A tyrosine sitting next to a proline in a loop is the landmark of this site on the Holliday junction resolvase RecU from Mycoplasmatota. The site also takes in a helix at the start of the chain and a patch of charged side chains. What does such a surface ask of a nanobody?

The target sequence, possibly one domain of the protein: MILETIINNTLDFYNQNNVAIMHKKMLDISFKKIGKDLTVKDAFVLKKSTVDYYGIYKGIFVAFEAKSTKENTLNLKQIQEHQLNYLKKIRHHHGCAFLIIFFKEFERFFLLDIAKLDLNQKSISLNFLEQNGIEVILTYPGIIDFADHIFDML

The starting nanobody: QVQLVETGGGLVQPGGSLRLSCAASGFTKLNRSMGWARQVPGKGLEWVSRILKGGTARYQDSVKGRFTISRDNAKSTVYLQMNSLKPEDTAVYYCAKIDLDEDDVDFLWGQGTQVTVSS

This is the structural model for those sequences.
Amino acid sequence: MILETIINNTLDFYNQNNVAIMHKKMLDISFKKIGKDLTVKDAFVLKKSTVDYYGIYKGIFVAFEAKSTKENTLNLKQIQEHQLNYLKKIRHHHGCAFLIIFFKEFERFFLLDIAKLDLNQKSISLNFLEQNGIEVILTYPGIIDFADHIFDML
Amino acid sequence: QVQLVETGGGLVQPGGSLRLSCAASGFTKLNRSMGWARQVPGKGLEWVSRILKGGTARYQDSVKGRFTISRDNAKSTVYLQMNSLKPEDTAVYYCAKIDLDEDDVDFLWGQGTQVTVSS
Repeated sequence: MILETIINNTLDFYNQNNVAIMHKKMLDISFKKIGKDLTVKDAFVLKKSTVDYYGIYKGIFVAFEAKSTKENTLNLKQIQEHQLNYLKKIRHHHGCAFLIIFFKEFERFFLLDIAKLDLNQKSISLNFLEQNGIEVILTYPGIIDFADHIFDML
Repeated sequence: QVQLVETGGGLVQPGGSLRLSCAASGFTKLNRSMGWARQVPGKGLEWVSRILKGGTARYQDSVKGRFTISRDNAKSTVYLQMNSLKPEDTAVYYCAKIDLDEDDVDFLWGQGTQVTVSS
């Protein structure tokens, strides 16, 4: 919850200040009926095929996922196979594809270029990110400014 | 109730130095995350520096190498040493306590202190 709030603040900040245009993907749903009050009836979630966040920065297509943990490691099972496949495709097409990883107990945020992800490991440790990731800091107005690092992850 | 009070602002010439202090009172949390923000006339509020719960310091690029944040937990006081000041550093400087909860980022602000860098 808190990581999503911070990312939404960051994307809104970018949109409002003309830094970038970025979005959180809406749920893909199917439904039988829309009520008069615009409520959705008998809805179900379709299988996701992409990642949650995407946009454009200075002509570069950007896509990323966000994950958090209370531990000093992130279990790789938290990253779904379709998310990894999509991020790899974006990078193959010369876009920027990365993870944002938040360690709740340490209040530390890292960017990890998908190209640096070691799929032979069961987890991503704080130490690994200190060596292979880019640390970003929470600043006013409640954002983590990752845009300056996009060109570093191409 | 927690209160933050900034002191140490004033008028200095370019190249000069100032040290801002932020005294905190009241009981909230141990090992708190604190920071400094500034409001330049005609612009919005921008972060300057932050000191994390564990003591790690972070700085906006435009002040790196010139400003140093520090903390004295025994006195519940945060400092901002500002060296090599430039006219663009002219602003009202605010101390902030930053708390992360499950759903929100909370900022508690001080009253601000004016820093003016002018010939």

All structures and binding outcomes here come from a model, and none has been measured. Numbering runs sequentially along each chain and follows no antibody scheme.

At the start, the binder's framework residues Leu45 and Trp109 join its CDR3 Phe107 against that landmark, target Tyr140. Binder Leu100 and Val105 cover target Leu138, while CDR2 Arg50 and Arg58 form salt bridges with target Glu107 and Glu135, respectively. Every substitution is made in the binder and judged against the running best.

## Trial 1: D101G

What happens when D101G removes an acidic side chain from CDR3?

Prediction: The variant is predicted to bind better and becomes the running best. Both aspartate and glycine only graze target Ile2, but elsewhere binder Leu100 gains contact with target Phe102, and binder Asp103 hydrogen-bonds to the backbone of target Met1. Binder Arg50 loses its salt bridge. Glycine may let the loop settle more comfortably.

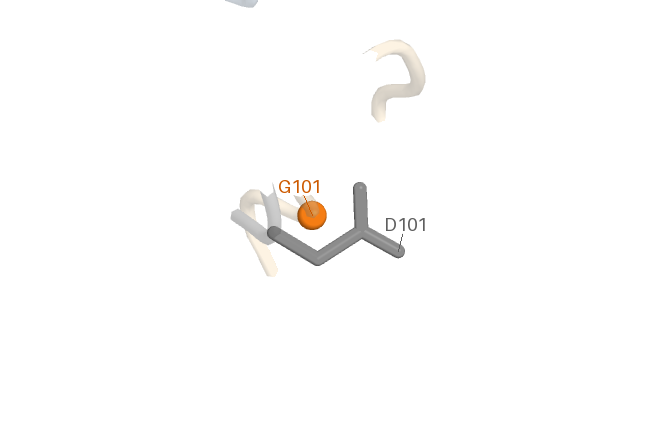
D101G, with the old side chain gray and the new residue orange; target residues, blue in close-ups, are too distant to be drawn here. Only one of the repeated predictions is pictured each time, with dashes for its possible hydrogen bonds; some don't hold up in repeat predictions, and the text doesn't count them.

## Trial 2: L52T, R58Y, D103T

How do L52T and R58Y in CDR2 fare alongside D103T in CDR3?

Prediction: Predicted binding is about the same, so the running best stays. Binder Tyr58 adds hydrogen bonds to target Arg108 and Glu135, and binder Arg50 recovers its salt bridge. However, Thr52 gives up leucine's contact with target Ile137, and Thr103 loses the bond to target Met1. Gains and losses may cancel.

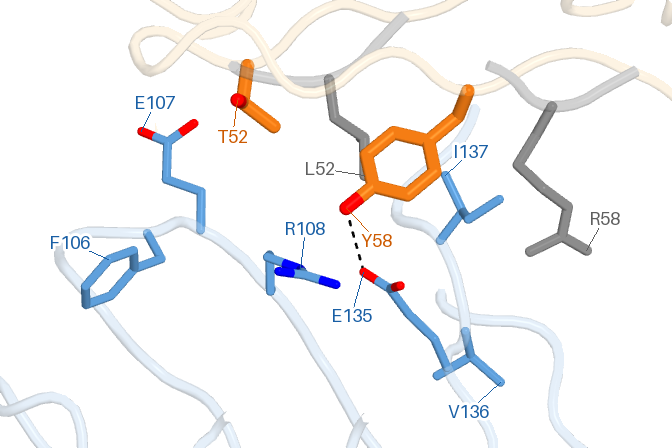
R58Y and L52T, with target Phe106, Glu107, Arg108, Glu135 and Ile137.

## Trial 3: R32T, L100R, D104L

What about R32T in CDR1 with L100R and D104L in CDR3?

Prediction: This variant is far less likely to bind, by the model, which cannot place it reliably. In the running best, binder Arg32 pairs with target Glu107, Leu100 lies against target Phe102, Glu107 and Leu138, and Asp104 hardly reaches the target. A charge at the largely greasy position 100 is a plausible culprit, though it is not isolated.

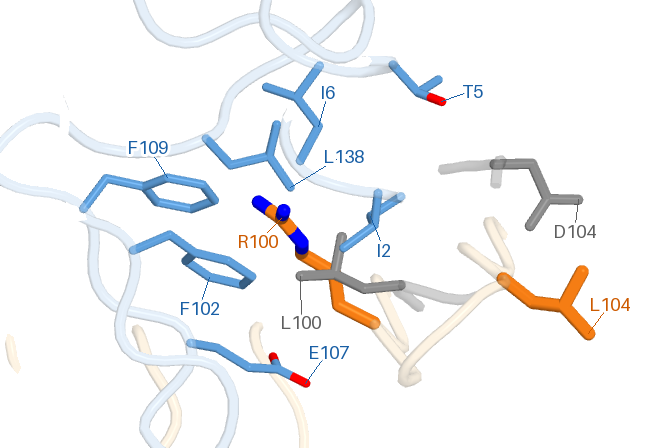
L100R and D104L laid onto the earlier pose, with target Ile2, Thr5, Phe102, Glu107 and Leu138.

## Trial 4: R58Y, G101M, F107L

Suppose R58Y comes with G101M and F107L in CDR3. Which way does binding go?

Prediction: Predicted binding is reduced. Binder Tyr58 again bonds to target Arg108 and Glu135, and Met101 merely brushes target Ile2. Leu107 loses phenylalanine's hold on target Tyr140, Pro141 and Gly142, which suggests that this loop needs an aromatic partner.

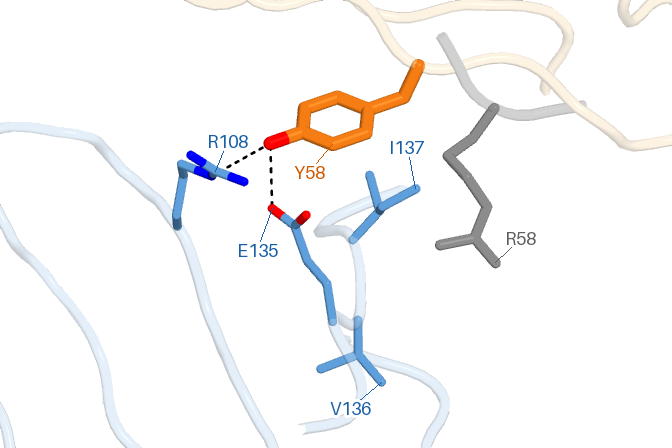
R58Y, with target Arg108, Glu135, Val136 and Ile137.

## Trial 5: D104M

Does D104M, trading a CDR3 charge for a hydrophobic chain, matter?

Prediction: Expected affinity is essentially unchanged. The aspartate skims target Ile2 and Thr5, and methionine skims only Ile2, so there seems to be little to gain or lose.

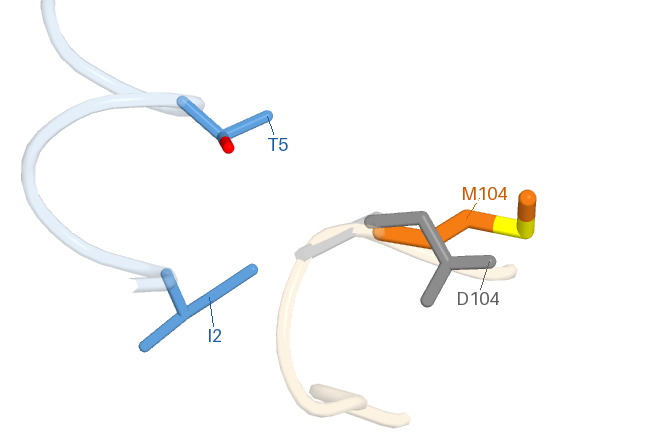
D104M, with target Ile2 and Thr5.

## Trial 6: L100R, G101P, F107V

What follows from L100R, G101P and F107V, all in CDR3?

Prediction: The set is predicted to impair binding severely, and no dependable complex emerges. It replaces the binder's partners for target Leu138 and Tyr140, while proline constrains the backbone. Any of these could be responsible.

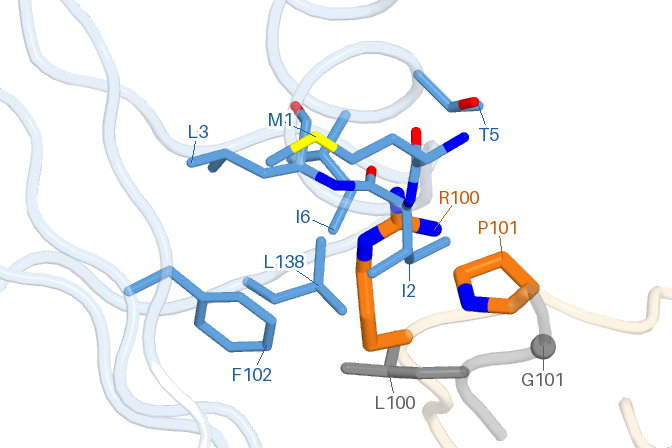
L100R and G101P laid onto the earlier pose, with target Met1, Ile2, Ile6, Phe102 and Leu138.

## Trial 7: L100V, D103A, F107M

And if the new CDR3 residues are all nonpolar, as in L100V, D103A and F107M?

Prediction: The design is predicted to bind far worse, and its position on the target is uncertain. Valine may fall short of target Leu138, alanine cannot make aspartate's side-chain bond to target Met1, and methionine offers target Tyr140 no ring. Hydrophobicity alone appears insufficient.

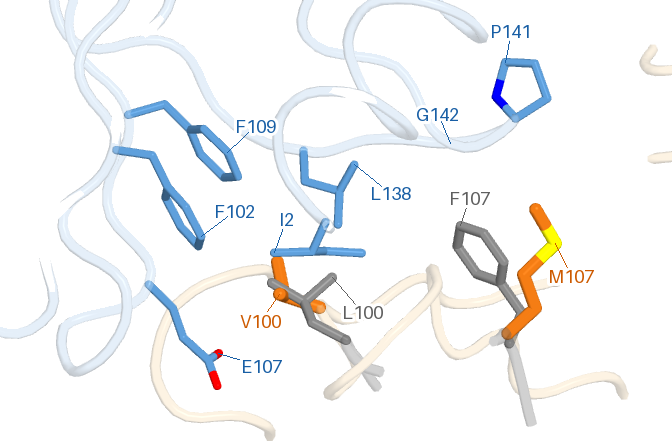
L100V and F107M, with target Phe102, Glu107, Leu138, Pro141 and Gly142.

## Trial 8: L100S

What does L100S, a small polar substitution in CDR3, do alone?

Prediction: It is expected to reduce affinity sharply, and the model finds no convincing arrangement. Here position 100 is isolated. Serine probably cannot fill the space that leucine occupies among target Phe102, Glu107 and Leu138, or shield their carbon surfaces from water.

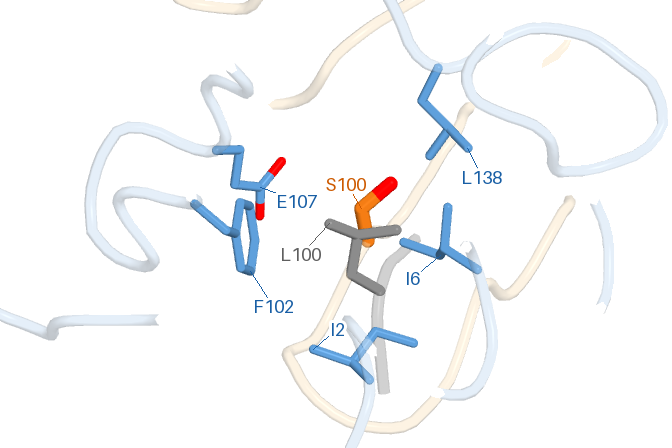
L100S laid onto the earlier pose, with target Ile2, Ile6, Phe102, Glu107 and Leu138.

## Trial 9: D103H

How does CDR3 respond to the imidazole ring of D103H?

Prediction: Predicted binding holds level, and aspartate stays. Histidine likewise bonds to the backbone of target Met1, and its own backbone still bonds to target Thr5. The negative charge seems dispensable.

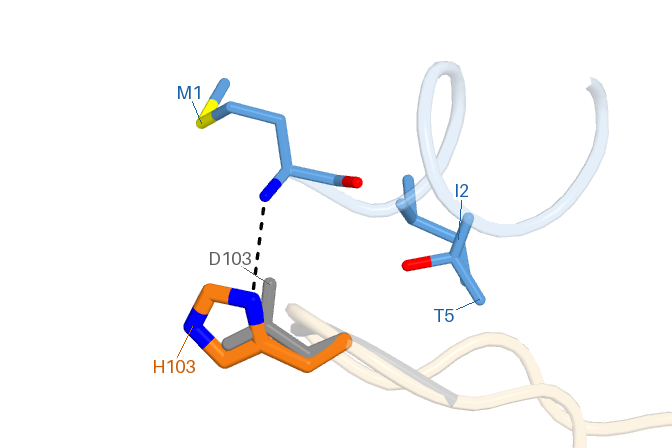
D103H, with target Met1, Ile2 and Thr5.

## Trial 10: T56Y, R58Y, F107Y

What do tyrosines do when introduced by T56Y and R58Y in CDR2 and F107Y in CDR3?

Prediction: Predicted binding is greatly improved, and all three join Gly101 in the running best. Binder Tyr56 rests against target Arg108, where threonine has no lasting contact. Tyr58 still meets target Ile137 and now also lies against and hydrogen-bonds to target Glu135. Tyr107 keeps a ring against target Tyr140 and Pro141 and adds a hydrogen bond to the Tyr140 backbone.

Elsewhere, binder Trp47 reaches target Ile137, and binder Arg50 regains its salt bridge with target Glu107. A ring with a hydroxyl plausibly suits this partly polar surface, but no single substitution can claim the gain.

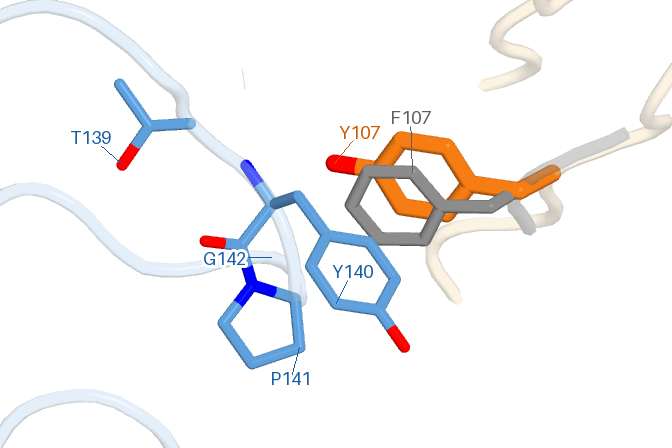
F107Y, with target Thr139, Tyr140, Pro141 and Gly142.

## Trial 11: G101A, E102R, Y107V

Where do the CDR3 substitutions G101A, E102R and Y107V take this design?

Prediction: By the model, it becomes much less likely to bind. Binder Arg102 lacks glutamate's backbone-to-backbone bonds with target Met1 and Ile2, and neither Ala101 nor Val107 stays in touch with the target. CDR3 seems to loosen at both the target's helix and its Tyr140 loop.

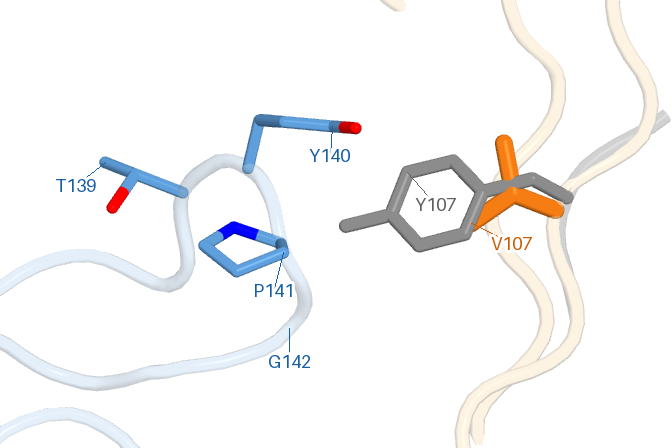
Y107V, with target Thr139, Tyr140, Pro141 and Gly142.

## Trial 12: L52T, D103T, V105L

What if L52T and D103T return, now with V105L in CDR3?

Prediction: Modelled affinity hardly moves, and the set is not kept. Binder position 52 shifts from target Arg108 to Glu107, and position 105 from target Ile6 to Leu138. Thr103 again loses target Met1. New contacts by binder Lys53 may help offset the loss of the binder's Arg50 salt bridge and Tyr107 hydrogen bond.

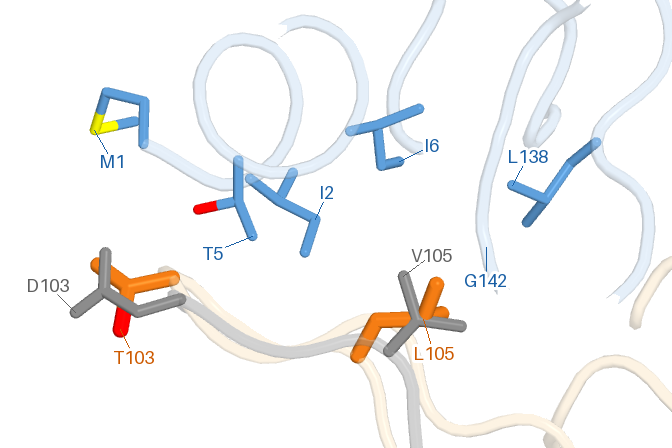
V105L and D103T, with target Met1, Thr5, Ile6, Leu138 and Gly142.

## Trial 13: D104E

Does lengthening a CDR3 acid with D104E change anything?

Prediction: The variant is predicted to bind about as well, so aspartate remains. Either acid only brushes target Ile2. Binder Tyr107 gains a bond to the backbone of target Thr139, without evident benefit.

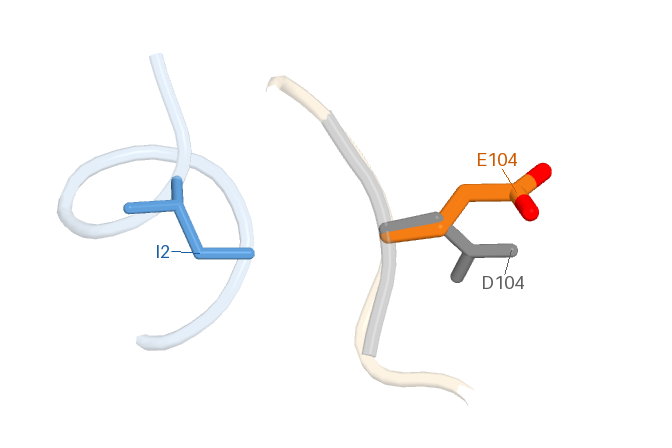
D104E, with target Ile2.

## Trial 14: S33G, D103T, Y107W

How does Y107W, a larger ring, fare with D103T and the CDR1 substitution S33G?

Prediction: Together they are expected to reduce affinity. Binder Trp107 still leans on target Tyr140 but loses its backbone hydrogen bond and the contact with target Pro141. Gly33 gives up a faint touch on target Glu107, Thr103 loses target Met1, and binder Arg50 loses its salt bridge. The cost cannot be assigned to tryptophan alone.

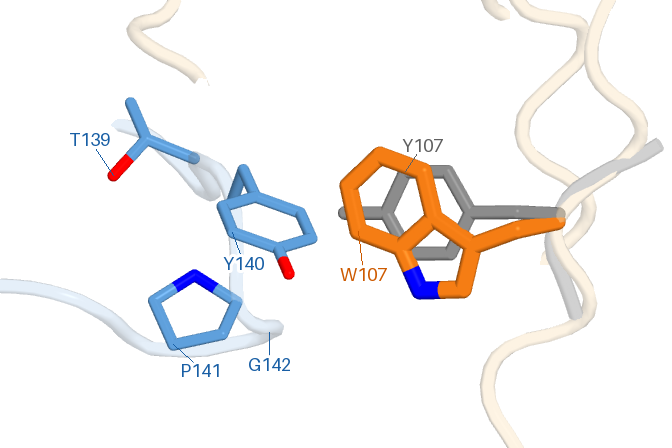
Y107W, with target Thr139, Tyr140, Pro141 and Gly142.

## Trial 15: R50L

What happens when R50L makes a charged CDR2 position hydrophobic?

Prediction: This substitution is predicted to impair binding. Leucine cannot form arginine's salt bridge with target Glu107 and scarcely reaches target Leu138. Binder Ser33 picks up a hydrogen bond to that glutamate, apparently too little to replace arginine's charge and length.

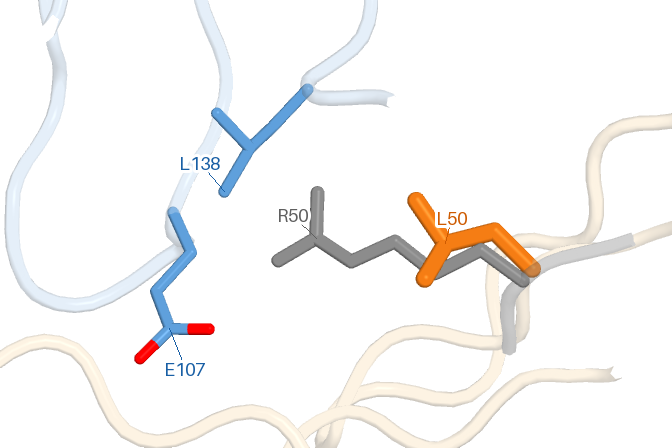
R50L, with target Glu107 and Leu138.

## Trial 16: Y107V

What does Y107V do with the rest of CDR3 untouched?

Prediction: Predicted binding is greatly reduced. Valine keeps neither tyrosine's contacts with target Tyr140 and Pro141 nor its hydrogen bond, probably because it is short and has no polar group. This substitution could by itself account for trial 11.

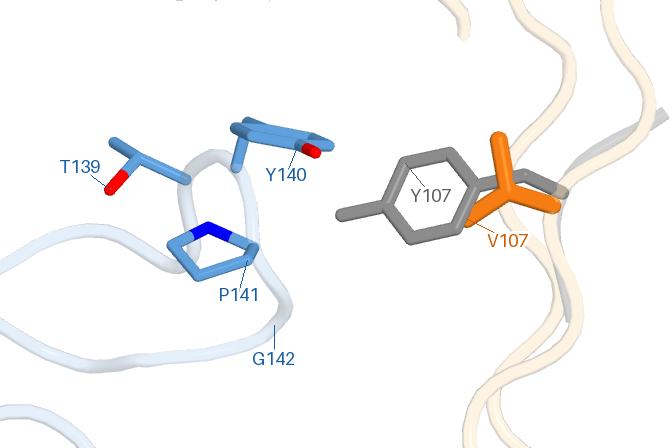
Y107V, with target Thr139, Tyr140, Pro141 and Gly142.

## Trial 17: S33E, L100Y, D104Y

What comes of S33E in CDR1 with L100Y and D104Y in CDR3?

Prediction: The variant is predicted to bind far worse, with no trustworthy placement. Glutamate may repel target Glu107, which serine lightly touches, and tyrosine may be too bulky for leucine's place beside target Leu138. Binder position 104 has tolerated other changes, but the causes are not separated.

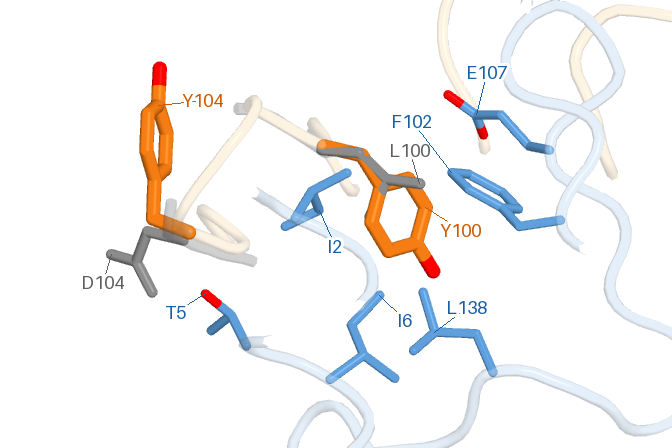
L100Y and D104Y laid onto the earlier pose, with target Ile2, Thr5, Phe102, Glu107 and Leu138.

## What does this target want?

The overall best is the design from trial 10, carrying D101G, T56Y, R58Y and F107Y. It is predicted to bind far better than the start, with moderate confidence in the modelled interface.

Its sequence: QVQLVETGGGLVQPGGSLRLSCAASGFTKLNRSMGWARQVPGKGLEWVSRILKGGYAYYQDSVKGRFTISRDNAKSTVYLQMNSLKPEDTAVYYCAKIDLGEDDVDYLWGQGTQVTVSS

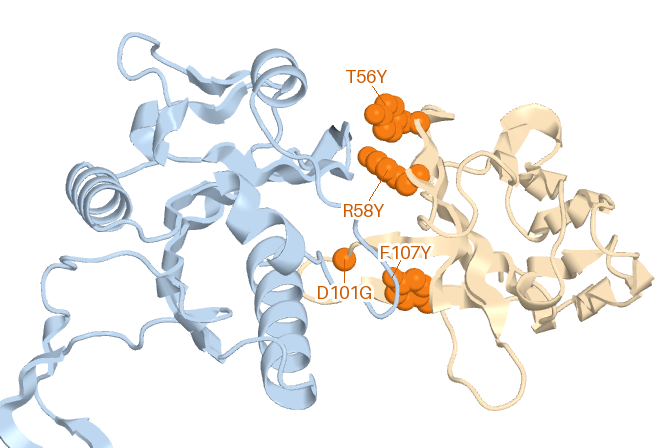
The final complex, with the target pale blue, the binder pale orange and the side chains that differ from the start as orange spheres.

The predictions favor leucine at binder position 100 against target Leu138 and Glu107, tyrosine at 107 against the target's Tyr140 loop, and arginine at 50 to pair with target Glu107. Single substitutions support each of these, as well as glycine over aspartate at 101. Tyrosines at binder positions 56 and 58, covering target Arg108, Glu135 and Ile137, are favored as a group with Tyr107.

Around these, the binder's hydrophobic framework residues Leu45, Trp47 and Trp109 meet the Tyr140 loop, and its backbone at 102 and 103 holds the start of the target chain. Binder position 103 accepts histidine, and 104 accepts methionine or glutamate, without predicted gain. The predictions argue against a small polar residue at 100, an aliphatic one at 107 and leucine at 50, and every variant tried that replaces binder Leu100 is predicted to bind far worse.